# Editing a minibinder against a gamma-glutamylcyclotransferase family protein

The target is a gamma-glutamylcyclotransferase family protein from *Thiomicrorhabdus*.

Target sequence: MEKNQYLFVYGSLRKRAARHDLIAAYCEYVSEAYLNGKLFEVAGYPGAIESSQPDDRVLGEVYRIVEREKLLAGLDEYEECSENFPLPHEYIRKKLAIDLADGKRIFSWVYIFNRDTSELMPITNGDYLAFLNLQLVDLAE

Starting binder sequence: DILEEIIKEAYEKAKGLDPEEEELFLYALAVFLKQVLSYIESGEDAEEFRKKLKKVLKHQSPEAAEFFGKKLERFLKAYN

Co-folded model of the target and the binder:
């Protein structure tokens, strides 16, 4: 029996985010989900890292992959971690444990930020879309 | 100045967008301005800045990426 494969997204690829178009045709929404990790603002886009602290959560969305080769090839180019980009890459694609909203745990592809985060602004509630909404309030004069 | 012109044009562009797209576009404006002001303060190489900003813009909505990509070129020409 072939296993389903999954993609977890936490930033620009989320359903209401700027680049959801990059995944919409190649996968099917499953649910909101959480990565055990920390989220940071990089430079108008987020980066998540894994965390050893069990309460650290990054909110995202899990999708069931329908067109694996097309999806992952396109995302590796978008995240600049394909063969066309020099090492070290800013993001690394890993298969990580993801907690679904219903309490189940699955393994999913995730693009993990691969640079130093000590100078980056943390997104402390782990919710990139909520962070964007707060930034828009601050922009209003 | 050139930044004030770009800001005015961005707000006019935003008025024509659906509310959801307007939010994403205005966020991209905030990001664009932060990057440009940092460039002015840093004295960074213009070509390196262009490369960095284009990477930032590809994470924004297609409308914002196209708009601010053109404004970037106008800014760099005027500033340098």
């Amino acid at each position: 029996m072939e296993k389903n494969q999954y993609l977890f997204v936490y930033g620009s690829l989320r359903k209401r985010a700027a680049r959801h178009d990059l995944i919409a045709a190649y996968c099917e929404y499953v649910s909101e989900a959480y990565l055990n990790g920390k989220l940071f603002e990089v430079a108008g886009y987020p980066g998540a890292i894994e965390s050893s602290q069990p309460d650290d959560r990054v909110l995202g969305e899990v999708y069931r992959i329908v067109e694996r080769e097309k999806l992952l090839a396109g995302l590796d180019e978008y995240e600049e971690c394909s063969e066309n980009f020099p090492l070290p890459h800013e993001y690394i694609r890993k298969k990580l444990a993801i907690d679904l909203a219903d309490g189940k745990r699955i393994f999913s592809w995730v693009y993990i930020f691969n640079r130093d985060t000590s100078e980056l602004m943390p997104i402390t509630n782990g919710d990139y879309l909520a962070f964007l909404n707060l930034q828009l309030v601050d922009l209003a004069e | 100045d050139i930044l004030e012109e770009i800001i005015k044009e961005a707000y006019e562009k935003a008025k024509g967008l659906d509310p959801e797209e307007e939010e994403l576009f205005l966020y991209a404006l905030a990001v664009f301005l932060k990057q440009v002001l940092s460039y002015i303060e840093s004295g960074e190489d213009a070509e390196e800045f262009r490369k960095k900003l284009k990477k930032v813009l590809k994470h924004q909505s297609p409308e914002a990426a196209e708009f601010f990509g053109k404004k970037l070129e106008r800014f760099l020409k005027a500033y340098n």

All structures and binding outcomes described here are computed, and none has been measured.

## Helix 2 and its neighboring target loops

Candidate 1, the binder variant Glu20→Gln/Val31→Asn, is predicted to perform on par with the starting design, which serves as the baseline. Neutral Gln20 gives up a salt bridge to target Arg16, and Asn31 only grazes target Gly44, where valine packed. Neither original contact appears essential, and the baseline stays.

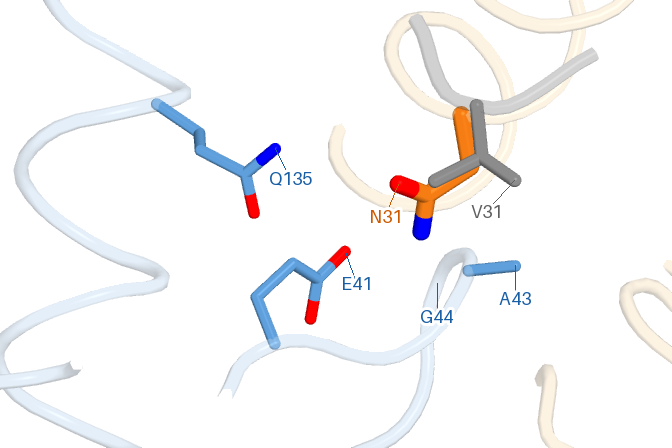
Val31→Asn, with the old side chain in gray, the new one in orange, and target Glu41, Ala43, Gly44 and Gln135 in blue. In every panel, a dashed line is a polar contact in that particular model; the description keeps to bonds found in a majority of the models.

With Leu33→Ile/Gln35→Glu in candidate 2, predicted affinity holds. Binder position 33 has no steady contact with either side chain, and position 35 only brushes target Ala43 before and after. Such modest changes probably have little to act on, and neither is kept.

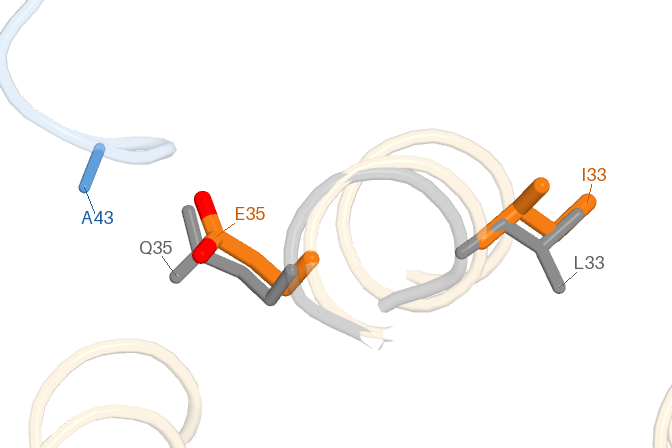
Gln35→Glu and Leu33→Ile, shown with target Ala43.

In candidate 3, Leu24→Phe/Val31→Gly seems to leave modelled affinity intact. Phe24 retains leucine's packing against target Ala17 and Ala18 and also reaches Arg16, while Gly31, having no side chain, loses target Gly44. The changes may cancel or may both be small. The baseline is unchanged.

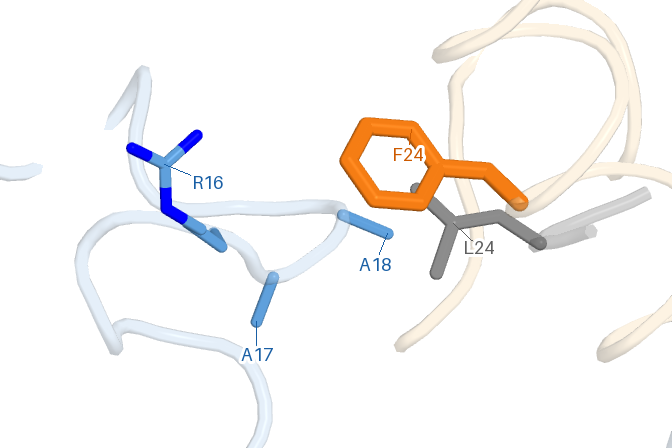
Leu24→Phe beside target Arg16, Ala17 and Ala18.

## Helix 3 and the target's tyrosines

Candidate 4, Glu20→Gln/His59→Trp, reads as a probable loss in predicted affinity and is discarded. Trp59 still lies against target Tyr45 and Tyr78 and adds Tyr91, but loses histidine's hydrogen bond to Tyr78. Gln20 again forfeits its salt bridge. Since candidate 1 tolerates that edit, suspicion falls on the bulky tryptophan.

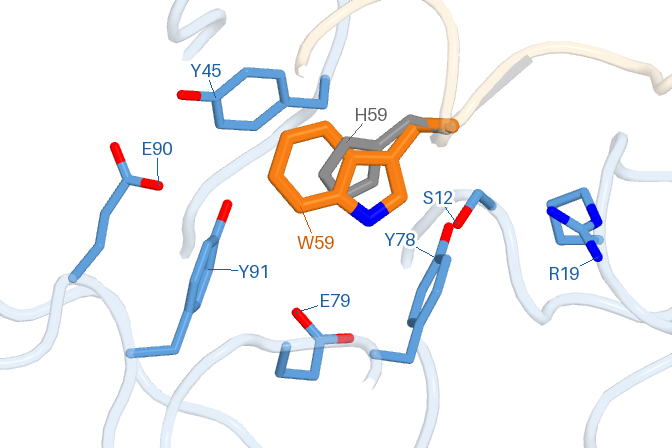
His59→Trp among target residues including Tyr45, Tyr78, Glu79 and Tyr91.

In candidate 5, Leu26→His/Val56→Tyr yields a binder expected to grip less firmly than the baseline, so it is set aside. Binder position 26 makes only glancing contact either way. Tyr56 packs against target Gly44 where valine met Ala43, and binder Val31 and Gln60 both lose their hold on Gly44. The large ring may crowd its neighbors off this loop.

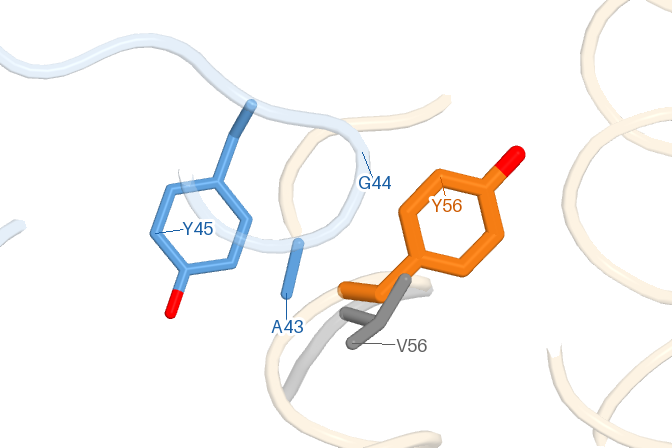
Val56→Tyr beside target Ala43, Gly44 and Tyr45.

Against the target, candidate 6, the Val31→Ile/His59→Lys variant, is predicted to perform better than the baseline. Ile31 keeps valine's contact with target Gly44. Lys59 preserves the packing against target Tyr45 and Tyr78 and exchanges the hydrogen bond to Tyr78 for a salt bridge with Glu79. Lysine plausibly suits this site because its methylene chain can lie along the rings while its charged tip reaches the acid.

Elsewhere, binder Glu23 pairs with target Arg16, and binder Val56 shifts onto target Gly44 and Tyr45. Neither edit can take sole credit, and both enter the new baseline.

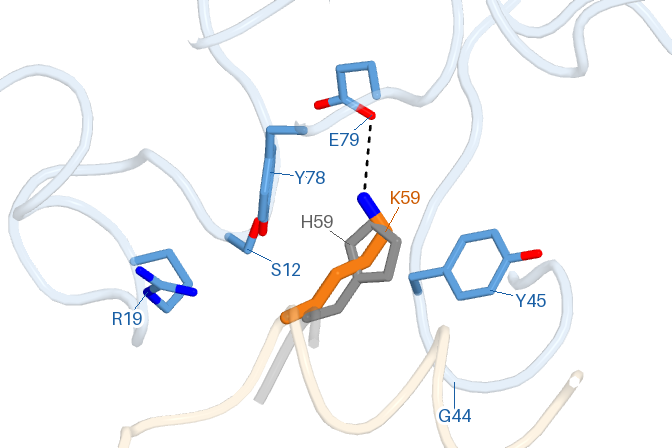
His59→Lys among target residues including Tyr45, Tyr78 and Glu79.

## Along helix 2, from target Arg16 to Ala43 and Leu132

After Leu24→Asn/Gln60→Met in candidate 7, computed affinity holds. Asn24 maintains contact with target Ala17 and Ala18 and adds a hydrogen bond to the Arg16 backbone, while binder position 60 stays marginal. The new bond may only repay the cost of taking an amide out of water. Neither edit is retained.

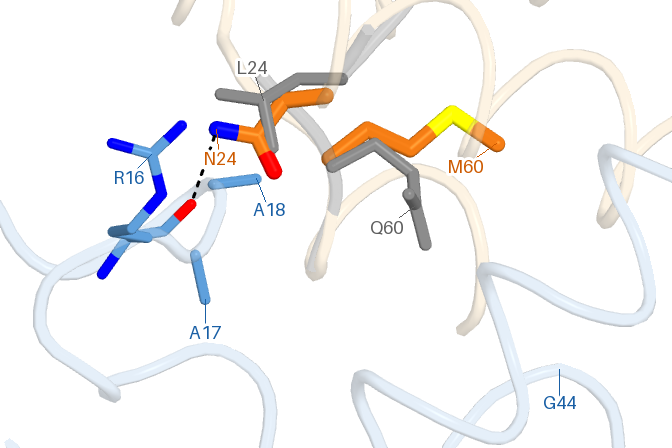
Leu24→Asn and Gln60→Met, shown with target Arg16, Ala17, Ala18 and Gly44.

In candidate 8, Glu21→Leu/Gln35→Tyr seems to diminish predicted affinity sharply, and the pair is dropped. Binder position 21 has no steady contact in either form. Tyr35 replaces glutamine's packing against target Ala43 with a hydrogen bond to its backbone, but binder Ile31 loses target Gly44 and binder Leu29 loses target Leu139. Accommodating the ring may unseat helix 2.

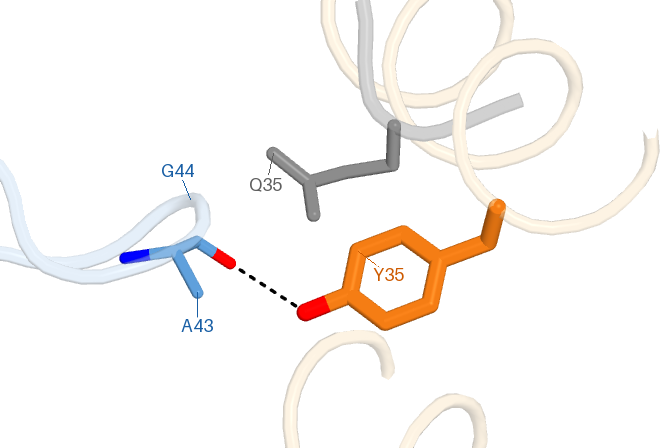
Gln35→Tyr beside target Ala43 and Gly44.

The likely result of Lys34→Glu/Gln35→Lys, candidate 9, is a large loss in predicted affinity, so the baseline stands. Binder position 34 remains at the fringe, and Lys35 meets target Ala43 as glutamine does. These contacts do not explain the loss.

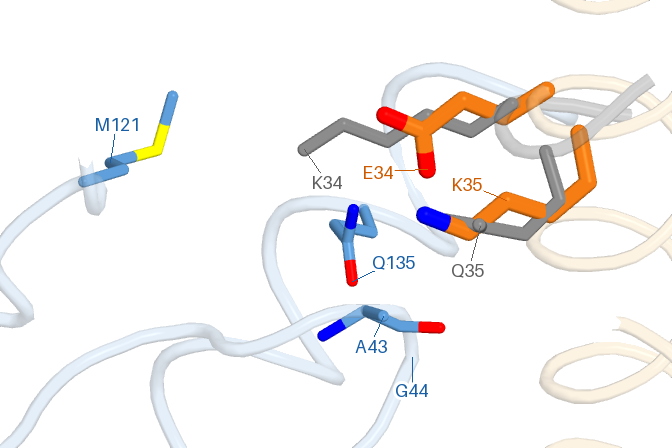
Gln35→Lys and Lys34→Glu, shown with target Ala43, Gly44, Met121 and Gln135.

In candidate 10, Tyr27→Val/Gln60→Met yields a binder modelled to grip about as firmly as the baseline. Val27 retains target Leu132 and Leu136 but loses Asn133, and Met60 again makes little contact. Although the edits are not kept, they suggest that binder position 27 can do without an aromatic ring.

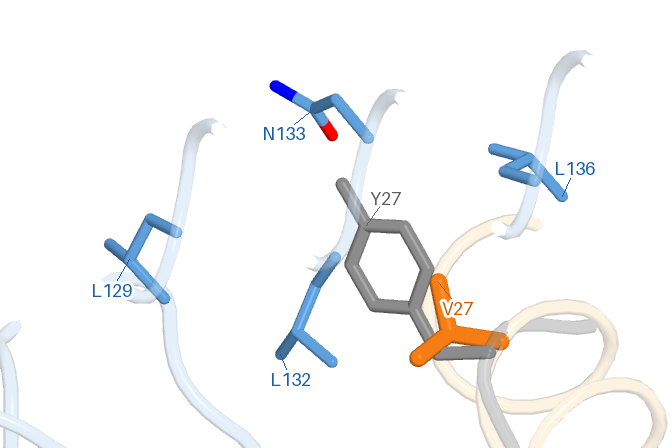
Tyr27→Val beside target Leu129, Leu132, Asn133 and Leu136.

## Around target Gly44 and Glu79

Candidate 11, the Ile31→Leu/Lys59→Tyr variant, is predicted to perform far worse than the baseline and is discarded. Leu31 still meets target Gly44. Tyr59 packs against target Tyr45 and Tyr78 but offers Glu79 a neutral hydrogen bond in place of a salt bridge. The missing charge is a plausible cause, although contacts also shift along helix 2.

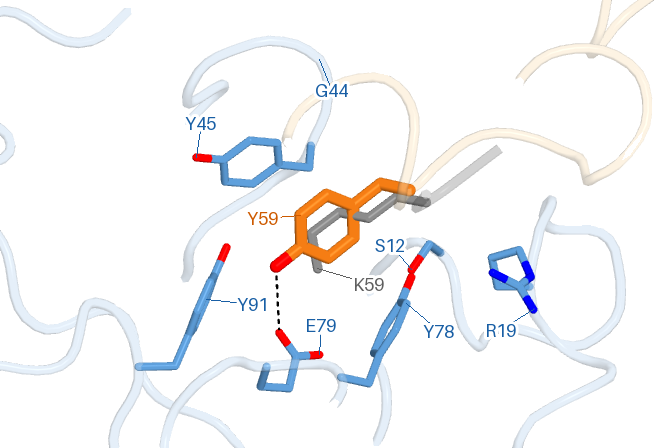
Lys59→Tyr among target residues including Tyr45, Tyr78, Glu79 and Tyr91.

As a result of Gln35→Arg/Lys59→His in candidate 12, predicted affinity decreases. His59 recovers its hydrogen bond to target Tyr78 at the expense of the Glu79 salt bridge, and Arg35 largely withdraws from target Ala43. Either loss could contribute, and the baseline stays.

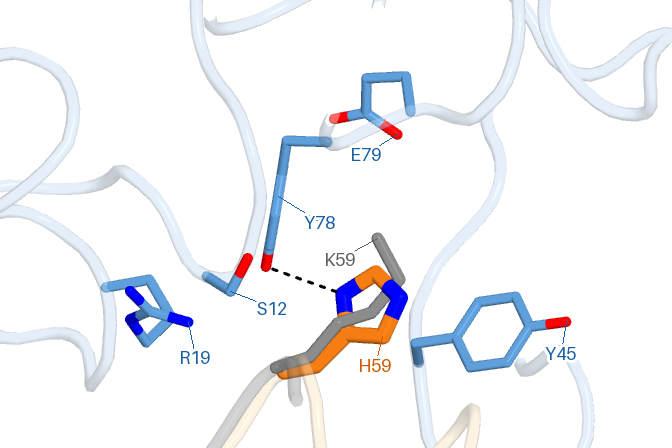
Lys59→His with target Ser12, Arg19, Tyr45, Tyr78 and Glu79.

In candidate 13, Leu24→Phe/Ile31→Met seems to diminish computed affinity, and neither edit is kept. Both side chains preserve the old contacts, with Phe24 adding target Arg16 and Met31 adding target Gln135. Binder Glu23 loses its salt bridge to target Arg16, but candidate 10 tolerates that loss, so the contacts give no clear explanation.

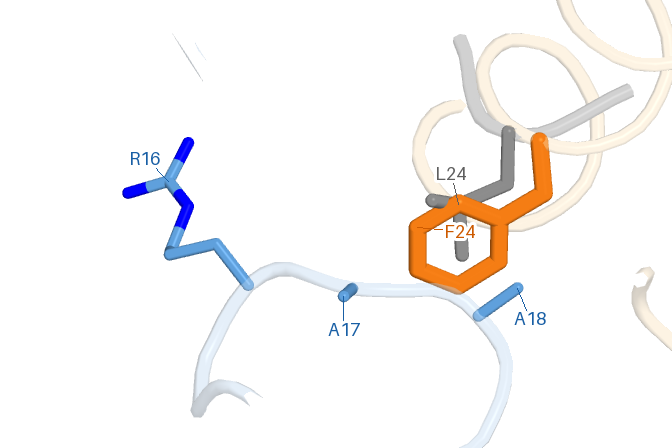
Leu24→Phe shown against target Arg16, Ala17 and Ala18.

## The shared face of helices 2 and 3

Candidate 14, Tyr27→Gln/Val56→Met, reads as a probable gain in predicted affinity. Gln27 keeps target Leu132 while releasing Asn133 and Leu136, and Met56 covers target Gly44 and Tyr45 as valine does. New packing appears nearby, where binder Ala30, Gln35 and Lys52 meet target Leu139, Gly44 and Ala43, respectively.

A slimmer residue at 27 and a flexible one at 56 may let both helices settle more comfortably, despite some lost contacts, including the salt bridge from binder Glu23. The edits are carried forward together as the new baseline.

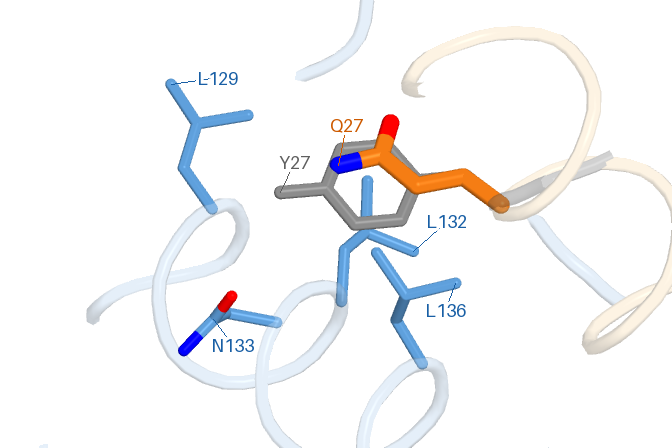
Tyr27→Gln beside target Leu129, Leu132, Asn133 and Leu136.

In candidate 15, Lys34→Arg/Gln35→Tyr yields a binder predicted to grip less firmly than the baseline, and it is set aside. Where lysine hardly made contact, Arg34 forms a salt bridge with target Glu41 and a hydrogen bond with target Gln135. Tyr35 bonds to the backbone of target Ala43 but leaves Gly44. Binder Ile31, Lys52 and Lys55 each lose packing, which may outweigh the polar gains.

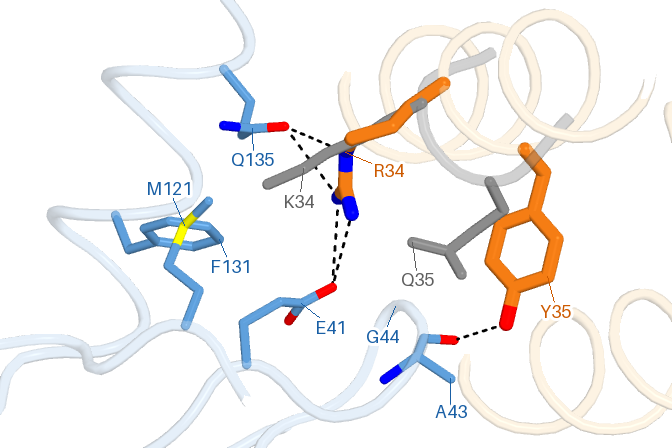
Gln35→Tyr and Lys34→Arg among target residues including Glu41, Ala43, Gly44 and Gln135.

Against the target, candidate 16, the Leu24→Phe/Lys59→Leu variant, is predicted to perform far worse than the baseline and is discarded. Phe24 extends its contact from target Ala18 to Arg16 and Ala17. Leu59 keeps target Tyr45 and Tyr78 but cannot pair with Glu79. This suggests that packing alone is insufficient at binder position 59, though Phe24 may share the blame.

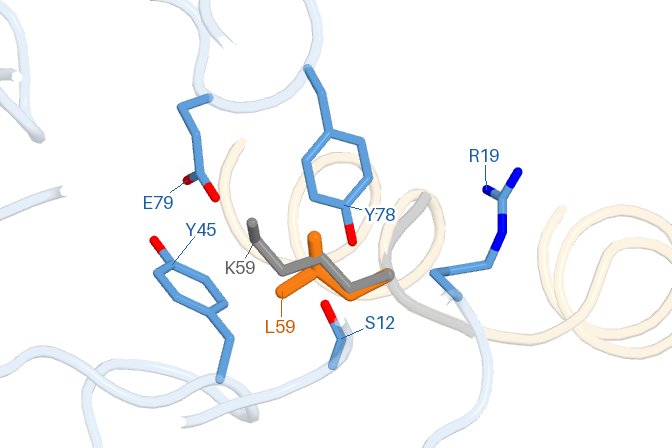
Lys59→Leu with target Ser12, Arg19, Tyr45, Tyr78 and Glu79.

## The whole interface

The best design is candidate 14, which carries Tyr27→Gln/Val31→Ile/Val56→Met/His59→Lys and is predicted to bind far better than the starting design, with a confidently modelled interface.

Final binder sequence: DILEEIIKEAYEKAKGLDPEEEELFLQALAIFLKQVLSYIESGEDAEEFRKKLKKMLKKQSPEAAEFFGKKLERFLKAYN

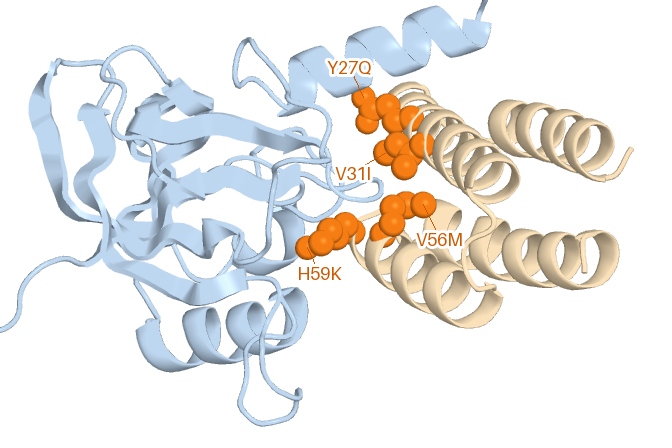
The final complex, with the target in pale blue, the binder in pale orange and the side chains that differ from the start as orange spheres.

The predictions favor a binder whose helix 3 presents lysines to the target's acidic residues. Binder Lys59 lies against target Tyr45 and Tyr78 and pairs with Glu79. Every candidate that replaces it, whether with histidine, tyrosine or leucine, fares worse, though always alongside a second edit. Binder Lys55 and Lys58, never edited, form salt bridges with target Glu80, and Lys55 also reaches target Glu90.

Around the target's Ala43–Tyr45 loop, the favored combination is branched Ile31, neutral Gln35 and flexible Met56 on the binder. Binder Gln27, Leu29 and Ala30 provide modest packing against target Leu132 and Leu139 without an aromatic ring, and binder Leu24 suffices against target Ala18.

With the caution that all edits come in pairs, the predictions discourage tryptophan at binder position 59, tyrosine at 35 or 56, a positive charge at 35, and leucine or methionine in place of Ile31. They favor preserving the packing of both helices and the salt bridge to target Glu79 over adding contacts with bulky rings.